User: A lone tryptophan sits in a loop at the site I want to bind, on a SnoaL-like domain-containing protein.

The target is: MGDALKDTRAAVEAYLAALNAHDADAVAACVAEDFVNEHTSSLGRSRSGRAEYRAALTGFLEDFGDLHYLPERFLVDGESAAVPYVMTFRMRSAGDRPVRVRGVFVFTVAHGLITRRTDYWDSGEVQRQLA

The starting minibinder, 94 residues long, is: ESVIEQILQAVKYIVKRLAKDPNLSEEAREKLRRLKEVVEEFERGNMSEDEFKEEARDIVQELSELVGDGDSMRMVFFYFFLLAEKYEEEERRR

This is the structural model for those sequences.
């Protein structure tokens, strides 16, 4: 029980660190083979499986220059975590225009690996900044 | 920069980005070749701004339906369509 909370937080922290290091292989190593990456925003696309997720990461890290997730809180309950964040990046297709958006990741972790990420973010805020 | 110049930059990004995709379908590659030709004709002065915007919009729409996109690529396409709509709004006010 106590180990589950530590394992959940550690898995999520390793995942965010890998994203902030722009290390696609390290990111993929933090998720389960049957990983589900779910987005609730109209601009996001849900992915199923580590392989499909890894394949998308290269373009993602290229398109979003200087990507950084700043976790504001870690709310851990058993094998689940909710992490409100501030995400910043440069939109390469828009002349490296800076974008800043707030969101919440919700994670499920099993056996030290993330099995599900649901990304709740405000696509309207991005649309306003790009307008 | 003018809206049309921003559209040109967005289209050139799409062309360059997708040209590097080894998994692009043959149908998508054909659309990309057409898009590259449209950019070249516009830069040579062989196409009006309105013609460029219309041709690019049609091709990018087709590409957006063909490309198995990730989160950021959907945003790249979204930004192009935002610019195209902005251009059309400015056109209506003339």
């Amino acid at each position: 029980m106590g180990d589950a909370l530590k394992d959940t937080r550690a898995a999520v922290e390793a995942y965010l660190a890998a994203l902030n290091a722009h290390d696609a292989d390290a990111v993929a190593a933090c998720v389960a083979e049957d990983f589900v990456n779910e987005h609730t925003s109209s601009l996001g696309r849900s992915r199923s499986g580590r392989a499909e997720y890894r394949a998308a990461l290269t373009g993602f890290l290229e398109d979003f220059g200087d990507l950084h997730y700043l976790p504001e809180r870690f709310l851990v309950d058993g094998e689940s975590a909710a992490v409100p964040y501030v995400m910043t990046f440069r939109m390469r297709s828009a002349g490296d225009r800076p974008v800043r958006v707030r969101g919440v990741f919700v994670f499920t972790v099993a056996h030290g690996l993330i099995t599900r990420r649901t990304d709740y973010w405000d696509s309207g805020e991005v649309q306003r900044q790009l307008a | 920069e003018s809206v049309i110049e921003q559209i040109l930059q967005a289209v050139k990004y799409i062309v360059k980005r997708l040209a590097k995709d080894p998994n692009l379908s043959e149908e998508a590659r054909e659309k990309l070749r057409r898009l590259k030709e449209v950019v070249e004709e516009f830069e040579r002065g062989n196409m009006s701004e309105d013609e460029f915007k219309e041709e690019a919009r049609d091709i990018v729409q087709e590409l957006s339906e063909l490309v198995g996109d990730g989160d950021s690529m959907r945003m790249v396409f979204f930004y192009f369509f935002l610019l195209a709509e902005k251009y059309e709004e400015e056109e209506r006010r003339r």

How do they meet?

Reply: The binder's fourth helix lies against that tryptophan, target W121, and nearby hydrophobic residues, while its first helix faces the target's acidic E62 and D63. Every structure and binding outcome here is a computed prediction, with nothing measured in an assay.

User: Would the binder variant Q61->E be preferred over the start?

Reply: Binder Q61, in the third helix, has no stable contact with the target. Neither design is predicted to bind better, so the start stays. Glutamate finds no partner either, which probably explains the tie.

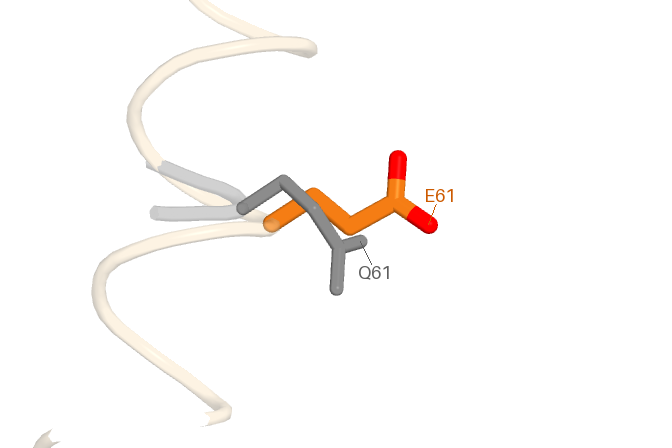
Q61->E is shown with the old side chain gray and the new one orange; target residues, blue in other close-ups, are too distant to draw. Only one of the repeated predictions is pictured each time, with dashes for its possible hydrogen bonds; the discussion ignores those that don't recur across predictions.

User: Is D71->E a help, a hindrance, or neither?

Reply: Binder D71, in the fourth helix, hydrogen-bonds to target H39 and the R45 backbone, and rests against H39 and F60. The change is a large predicted hindrance. Glutamate keeps H39 and meets G44 but loses F60 and the backbone bond, and contacts farther along the helix disappear. It seems too long for this spot.

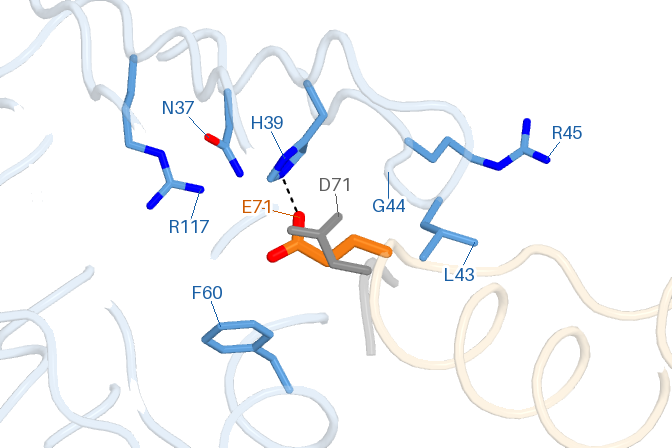
D71->E is shown with target H39, G44, R45 and F60.

User: Categorise R17->E: affinity-enhancing, affinity-reducing or affinity-neutral.

Reply: Binder R17, in the first helix, lies against target G59 and forms a salt bridge with D63. The change is predicted to be strongly affinity-reducing. No reliable bound arrangement emerges, plausibly because attraction to D63 becomes repulsion.

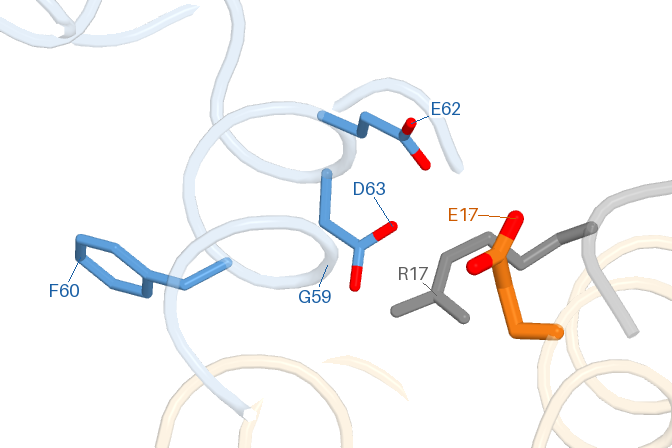
R17->E is shown with target G59, E62 and D63.

User: Would D71->T be preferred over the best design so far?

Reply: This replaces the aspartate touching target H39, F60 and the R45 backbone. Yes, it is predicted to bind better, and it is carried forward. Threonine keeps both hydrogen bonds and now nestles against target G44 and W121. Its short side chain probably suits this partly polar, partly aromatic spot by offering both a hydroxyl and a methyl group.

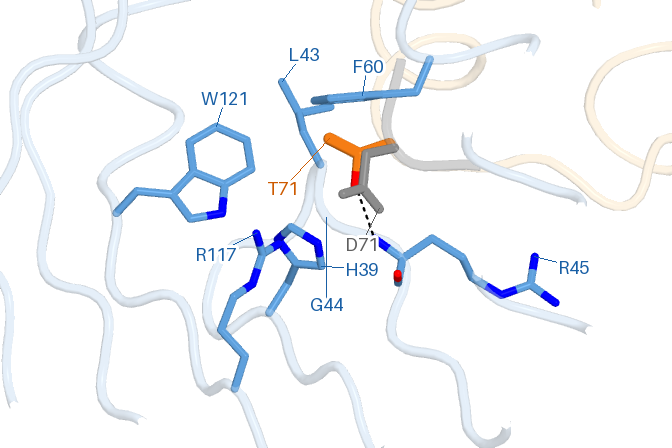
D71->T is shown with target H39, G44, R45 and W121.

User: What is your verdict on A19->S + M75->V?

Reply: Binder A19, in the first helix, has no lasting target contact; M75, in the fourth, touches target F64, M91, W121 and V126. The pair is predicted neither to help nor to hinder, and is not kept. Serine stays uninvolved, valine touches target L43, F64 and M91, and binder V76 also reaches M91. The new hydrophobic contacts may offset the lost ones.

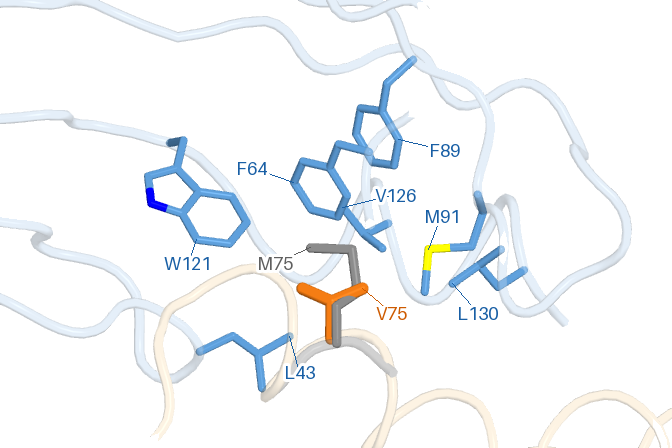
M75->V is shown with target L43, F64, M91, W121 and V126.

User: How would you categorise V3->T + L82->D?

Reply: Binder V3, in the first helix, has no steady partner on the target; L82, in the fourth, leans on target L130. The pair is predicted to be affinity-enhancing, and both changes join T71 in the best design so far. T3 stays uninvolved, while D82 hydrogen-bonds to target Q127. Binder M75 trades target M91 for L43, and binder F78 leaves Q127. The new hydrogen bond is a plausible cause, though neither change is isolated.

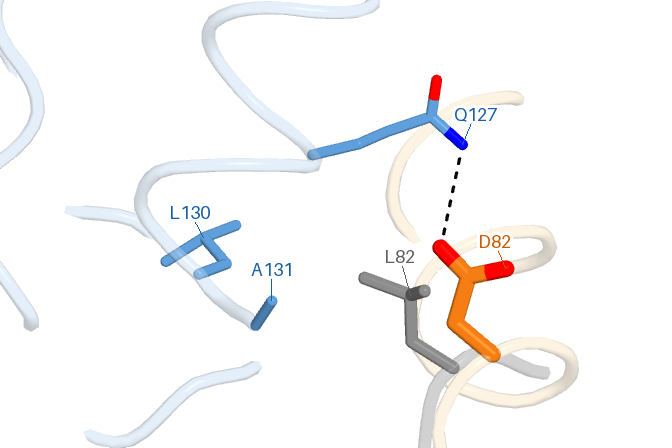
L82->D is shown with target Q127, L130 and A131.

User: Would G70->I engage the target better?

Reply: Binder G70, in the loop before the fourth helix, only grazes target R45 and R47. No, the best design so far is predicted to bind far better. The variant has no dependable placement. The loop may need glycine's flexibility, or lack room for a branched side chain.

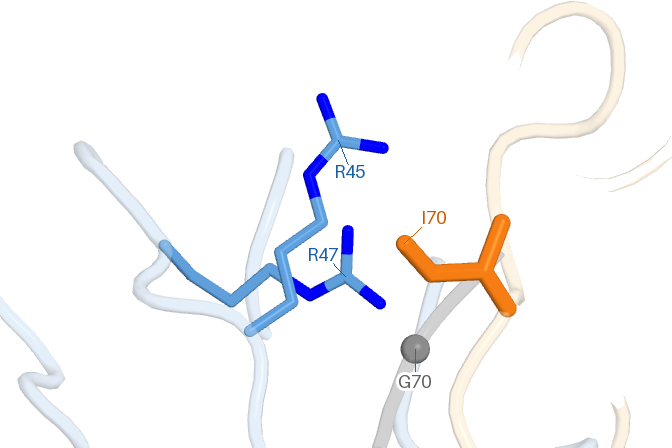
G70->I is shown with target R45 and R47.

User: Does M73->R + R74->V help or hinder?

Reply: In the binder's fourth helix, M73 makes a backbone hydrogen bond to target D63, while R74 bonds to the target's G44 backbone and lies along R45. The pair is predicted to hinder greatly. R73 holds no stable contact, and V74 touches only target L43. Losing the hydrogen bonds probably hurts, but either change could be responsible.

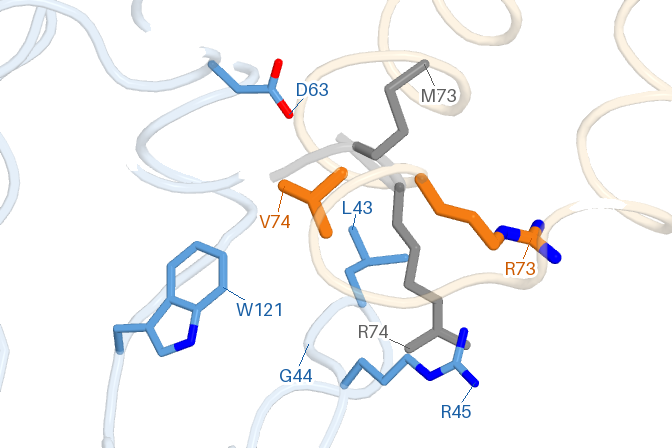
M73->R + R74->V is shown with target L43, G44, R45 and D63.

User: Which category fits K20->E + M73->L?

Reply: Binder K20, in the first helix, forms a salt bridge with target E62, and binder M73 has its backbone bond to D63. The prediction is affinity-reducing. Leucine preserves that bond, but E20 puts a negative charge beside E62. Repulsion is the likelier cause, even though binder K16 takes up a bridge to E62; a cost from leucine remains possible.

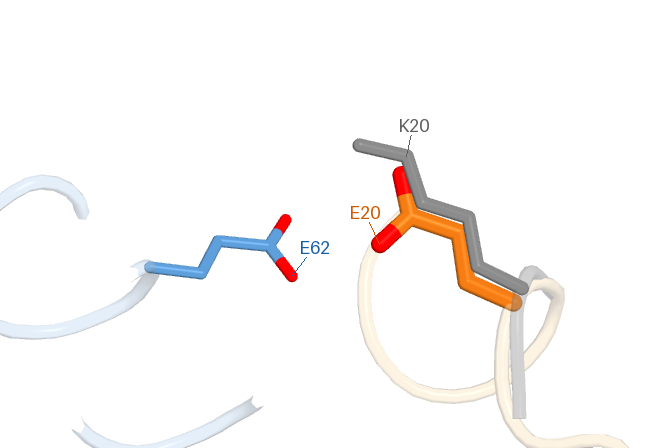
K20->E is shown with target E62.

User: Would D69->R + Y79->V be preferred?

Reply: Binder D69, in the loop, makes backbone hydrogen bonds to target R45 and R47; binder Y79, in the fourth helix, covers target S93, A94 and L130. No, the best design so far is expected to bind better. R69 merely brushes R45, valine loses S93, and binder T71 loses G44 and R45, despite some new contacts elsewhere. Positive charge near the target's arginines and the missing ring could each contribute.

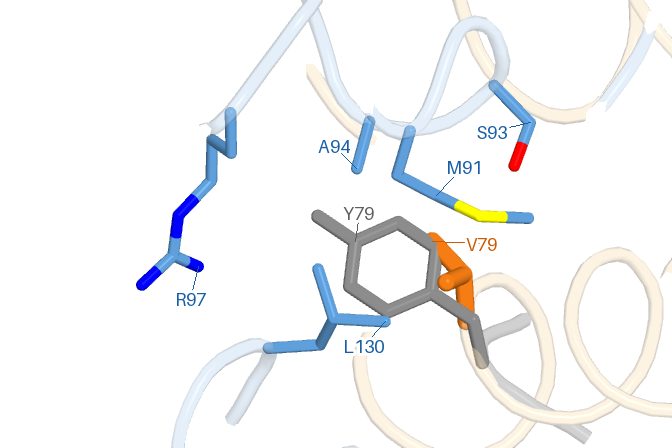
Y79->V is shown with target S93, A94 and L130.

User: Is Y13->K a help, a hindrance, or neither?

Reply: Binder Y13, in the first helix, hydrogen-bonds to target D63 and lies against D63, R92 and S93. The change is a large predicted hindrance. The variant cannot be placed with confidence. Lysine's charge apparently cannot stand in for a broad ring tipped with a hydroxyl, even beside an aspartate.

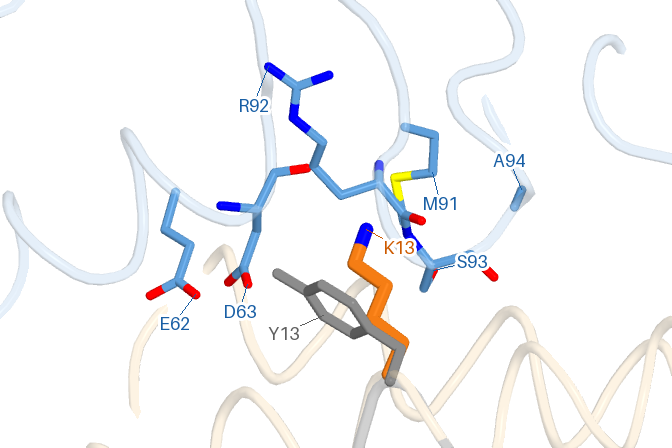
Y13->K is laid onto the earlier design's pose, with target D63, R92 and S93.

User: Categorise R17->T for affinity.

Reply: This removes the arginine that touches target G59 and pairs with D63. It is computed to be strongly affinity-reducing. Threonine scarcely reaches D63, and binder M73 and V76 lose their contacts with it too. Avoiding a negative charge seems insufficient here; reach and positive charge probably matter.

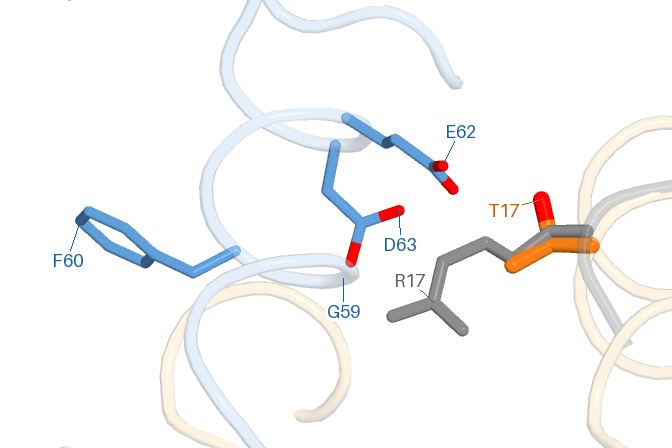
R17->T is shown with target G59 and D63.

User: Would Q9->E + R74->Q beat the best design so far?

Reply: Binder Q9, in the first helix, hydrogen-bonds to the target's G95 backbone, and binder R74 engages target G44 and R45. No; neither is predicted to bind better, so the pair is left behind. E9 keeps the G95 bond. Q74 touches target L43 and hydrogen-bonds to R45, while binder D69 loses its own R45 bond. A flexible polar side chain may be enough at position 74, even without charge.

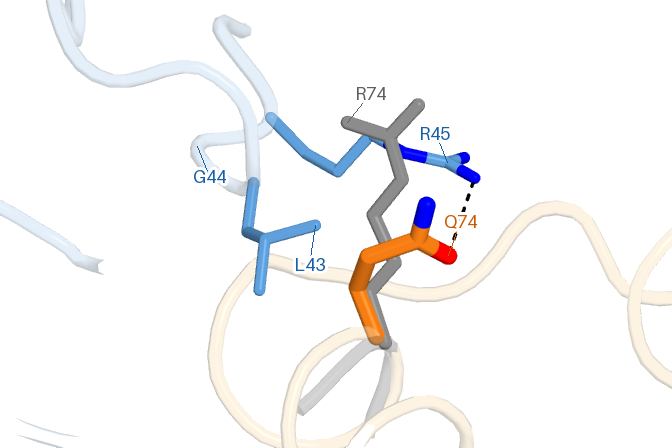
R74->Q is shown with target L43, G44 and R45.

User: What is your verdict on R17->V?

Reply: Binder R17 supplies the contact with target G59 and the bridge to D63. Valine is predicted to be a major hindrance. No convincing complex emerges, presumably because a short hydrocarbon group cannot replace that charge pairing.

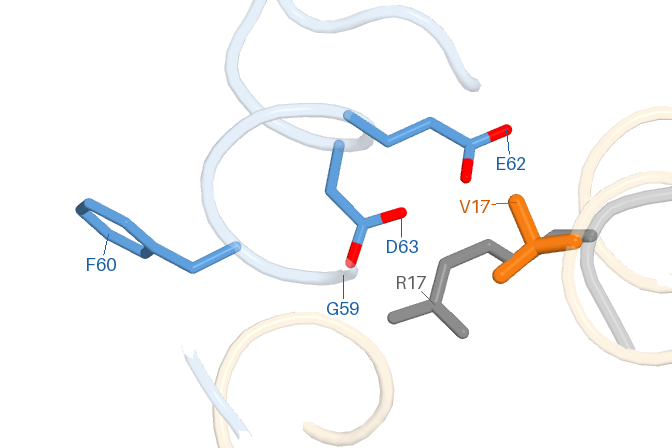
R17->V is laid onto the earlier design's pose, with target G59 and D63.

User: Is R74->I enhancing, reducing or neutral?

Reply: Binder R74 bonds to the target's G44 backbone and rests on R45. The change sharply reduces predicted affinity. Isoleucine finds no steady contact and the binder shifts, losing the hydrogen bonds from its Q9 and D69, although its R17 gains one to the target's G59 backbone. A polar side chain here probably helps hold the binder against the target's loop.

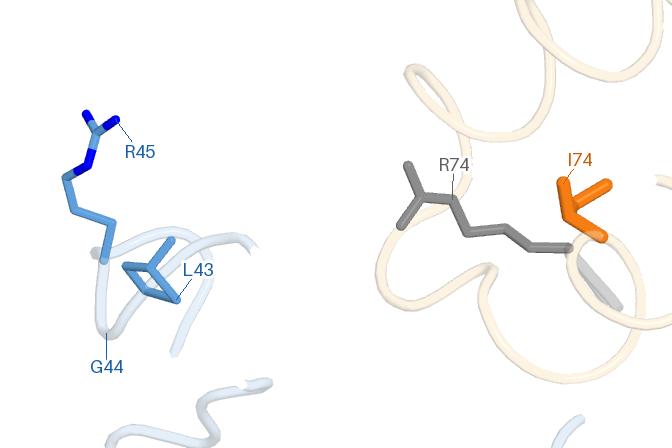
R74->I is shown with target L43, G44 and R45.

User: Would R17->S + D69->N be preferred?

Reply: Binder R17 meets target G59 and D63, while binder D69 bonds to target R45 and R47. No, the best design so far is modelled as binding far better. Asparagine retains the backbone bonds, but serine hardly reaches D63, which binder V76 also loses. The missing salt bridge is the likely cause, consistent with the single changes at position 17.

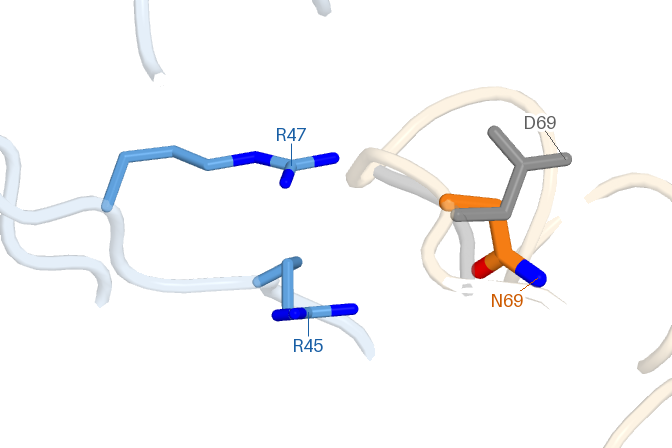
D69->N is shown with target R45 and R47.

User: Does D82->F help, hinder, or do neither?

Reply: Binder D82 hydrogen-bonds to target Q127. The change is a predicted hindrance. Phenylalanine gives up that bond and rests against target A131, suggesting that a polar partner for Q127 is worth more here than hydrophobic bulk.

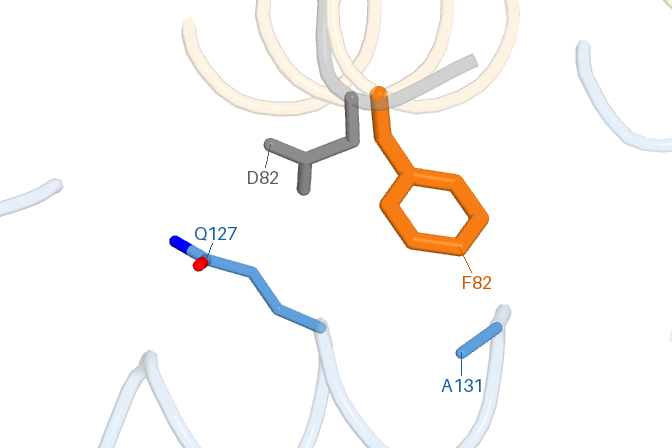
D82->F is shown with target Q127 and A131.

User: How do you categorise R74->Y + F78->L?

Reply: Binder R74 engages target G44 and R45, and binder F78, a helical turn along, touches target L43. The pair is predicted to be strongly affinity-reducing. Tyrosine still meets R45 and leucine L43, but the G44 bond disappears, the binder moves, and its D69 loses its backbone bonds. The resemblance to R74->I points toward position 74, without clearing the leucine.

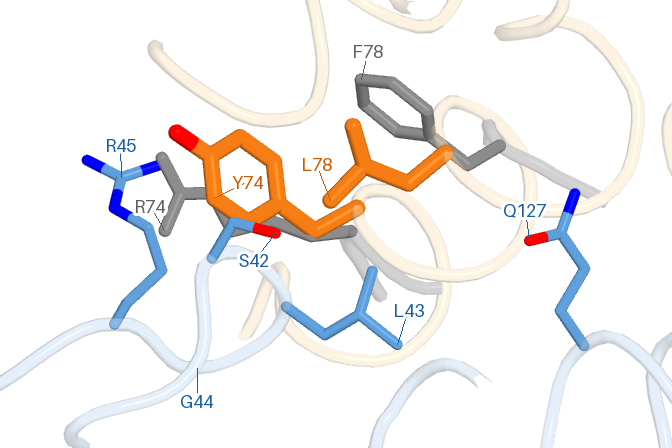
R74->Y + F78->L is shown with target L43, G44 and R45.

User: Would Q9->N + S72->N be preferred for engaging the target?

Reply: Binder Q9 bonds to the target's G95 backbone; binder S72, in the fourth helix, tucks against target F60, D63 and F64 and hydrogen-bonds to D63. No, the best design so far is predicted to bind far better. N9 loses its contact, while N72 bonds instead to target R47 and the A56 backbone, and binder R17, D69 and T71 also shed contacts. Asparagine may be too large at 72, too short at 9, or both.

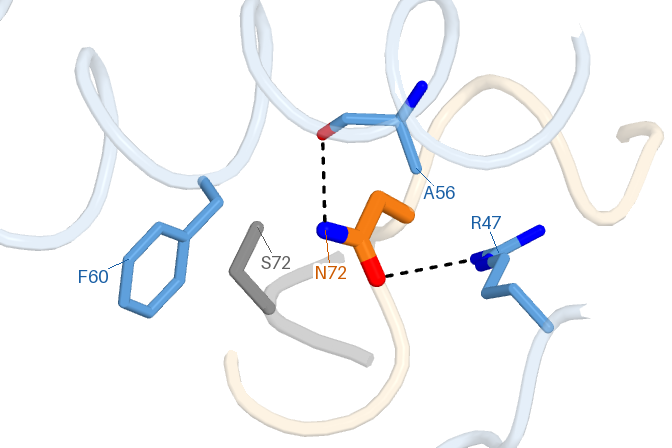
S72->N is shown with target R47, A56 and F60, with the old binder laid onto the new pose.

User: Which design comes out best overall?

Reply: The one carrying V3->T + D71->T + L82->D is predicted to bind far better than the start, with a confidently modelled interface.

Its sequence is: ESTIEQILQAVKYIVKRLAKDPNLSEEAREKLRRLKEVVEEFERGNMSEDEFKEEARDIVQELSELVGDGTSMRMVFFYFFDLAEKYEEEERRR

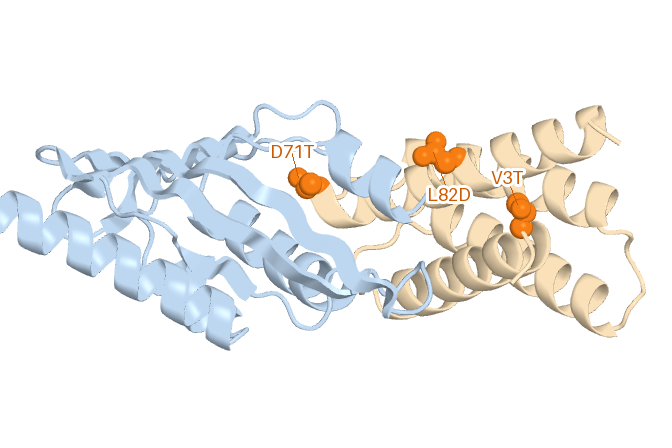
The whole final complex is shown with the target pale blue, the binder pale orange, and side chains that differ from the start as orange spheres.

User: What does this target want from a binder?

Reply: The predictions favor surrounding target D63 with a tyrosine at binder position 13, an arginine at 17 and probably a small serine at 72, with a positive charge at 20 facing target E62. Along the target loop from G44 to R47, they favor backbone bonds from binder position 69, glycine at 70, threonine at 71, and a flexible hydrogen-bonding side chain, arginine or glutamine, at 74.

Hydrophobic side chains at binder positions 75, 78 and 79 cover target L43, F64, W121, V126 and L130, with some apparent latitude at 75. At binder position 82, an aspartate that bonds to target Q127 is preferred to phenylalanine.

The predictions argue against short or acidic residues at binder position 17, lysine at 13, isoleucine at 70, glutamate at 71, and hydrophobic replacements at 74. Less certainly, since these changes come paired with others, they also disfavor reversing the charge at 20 or 69.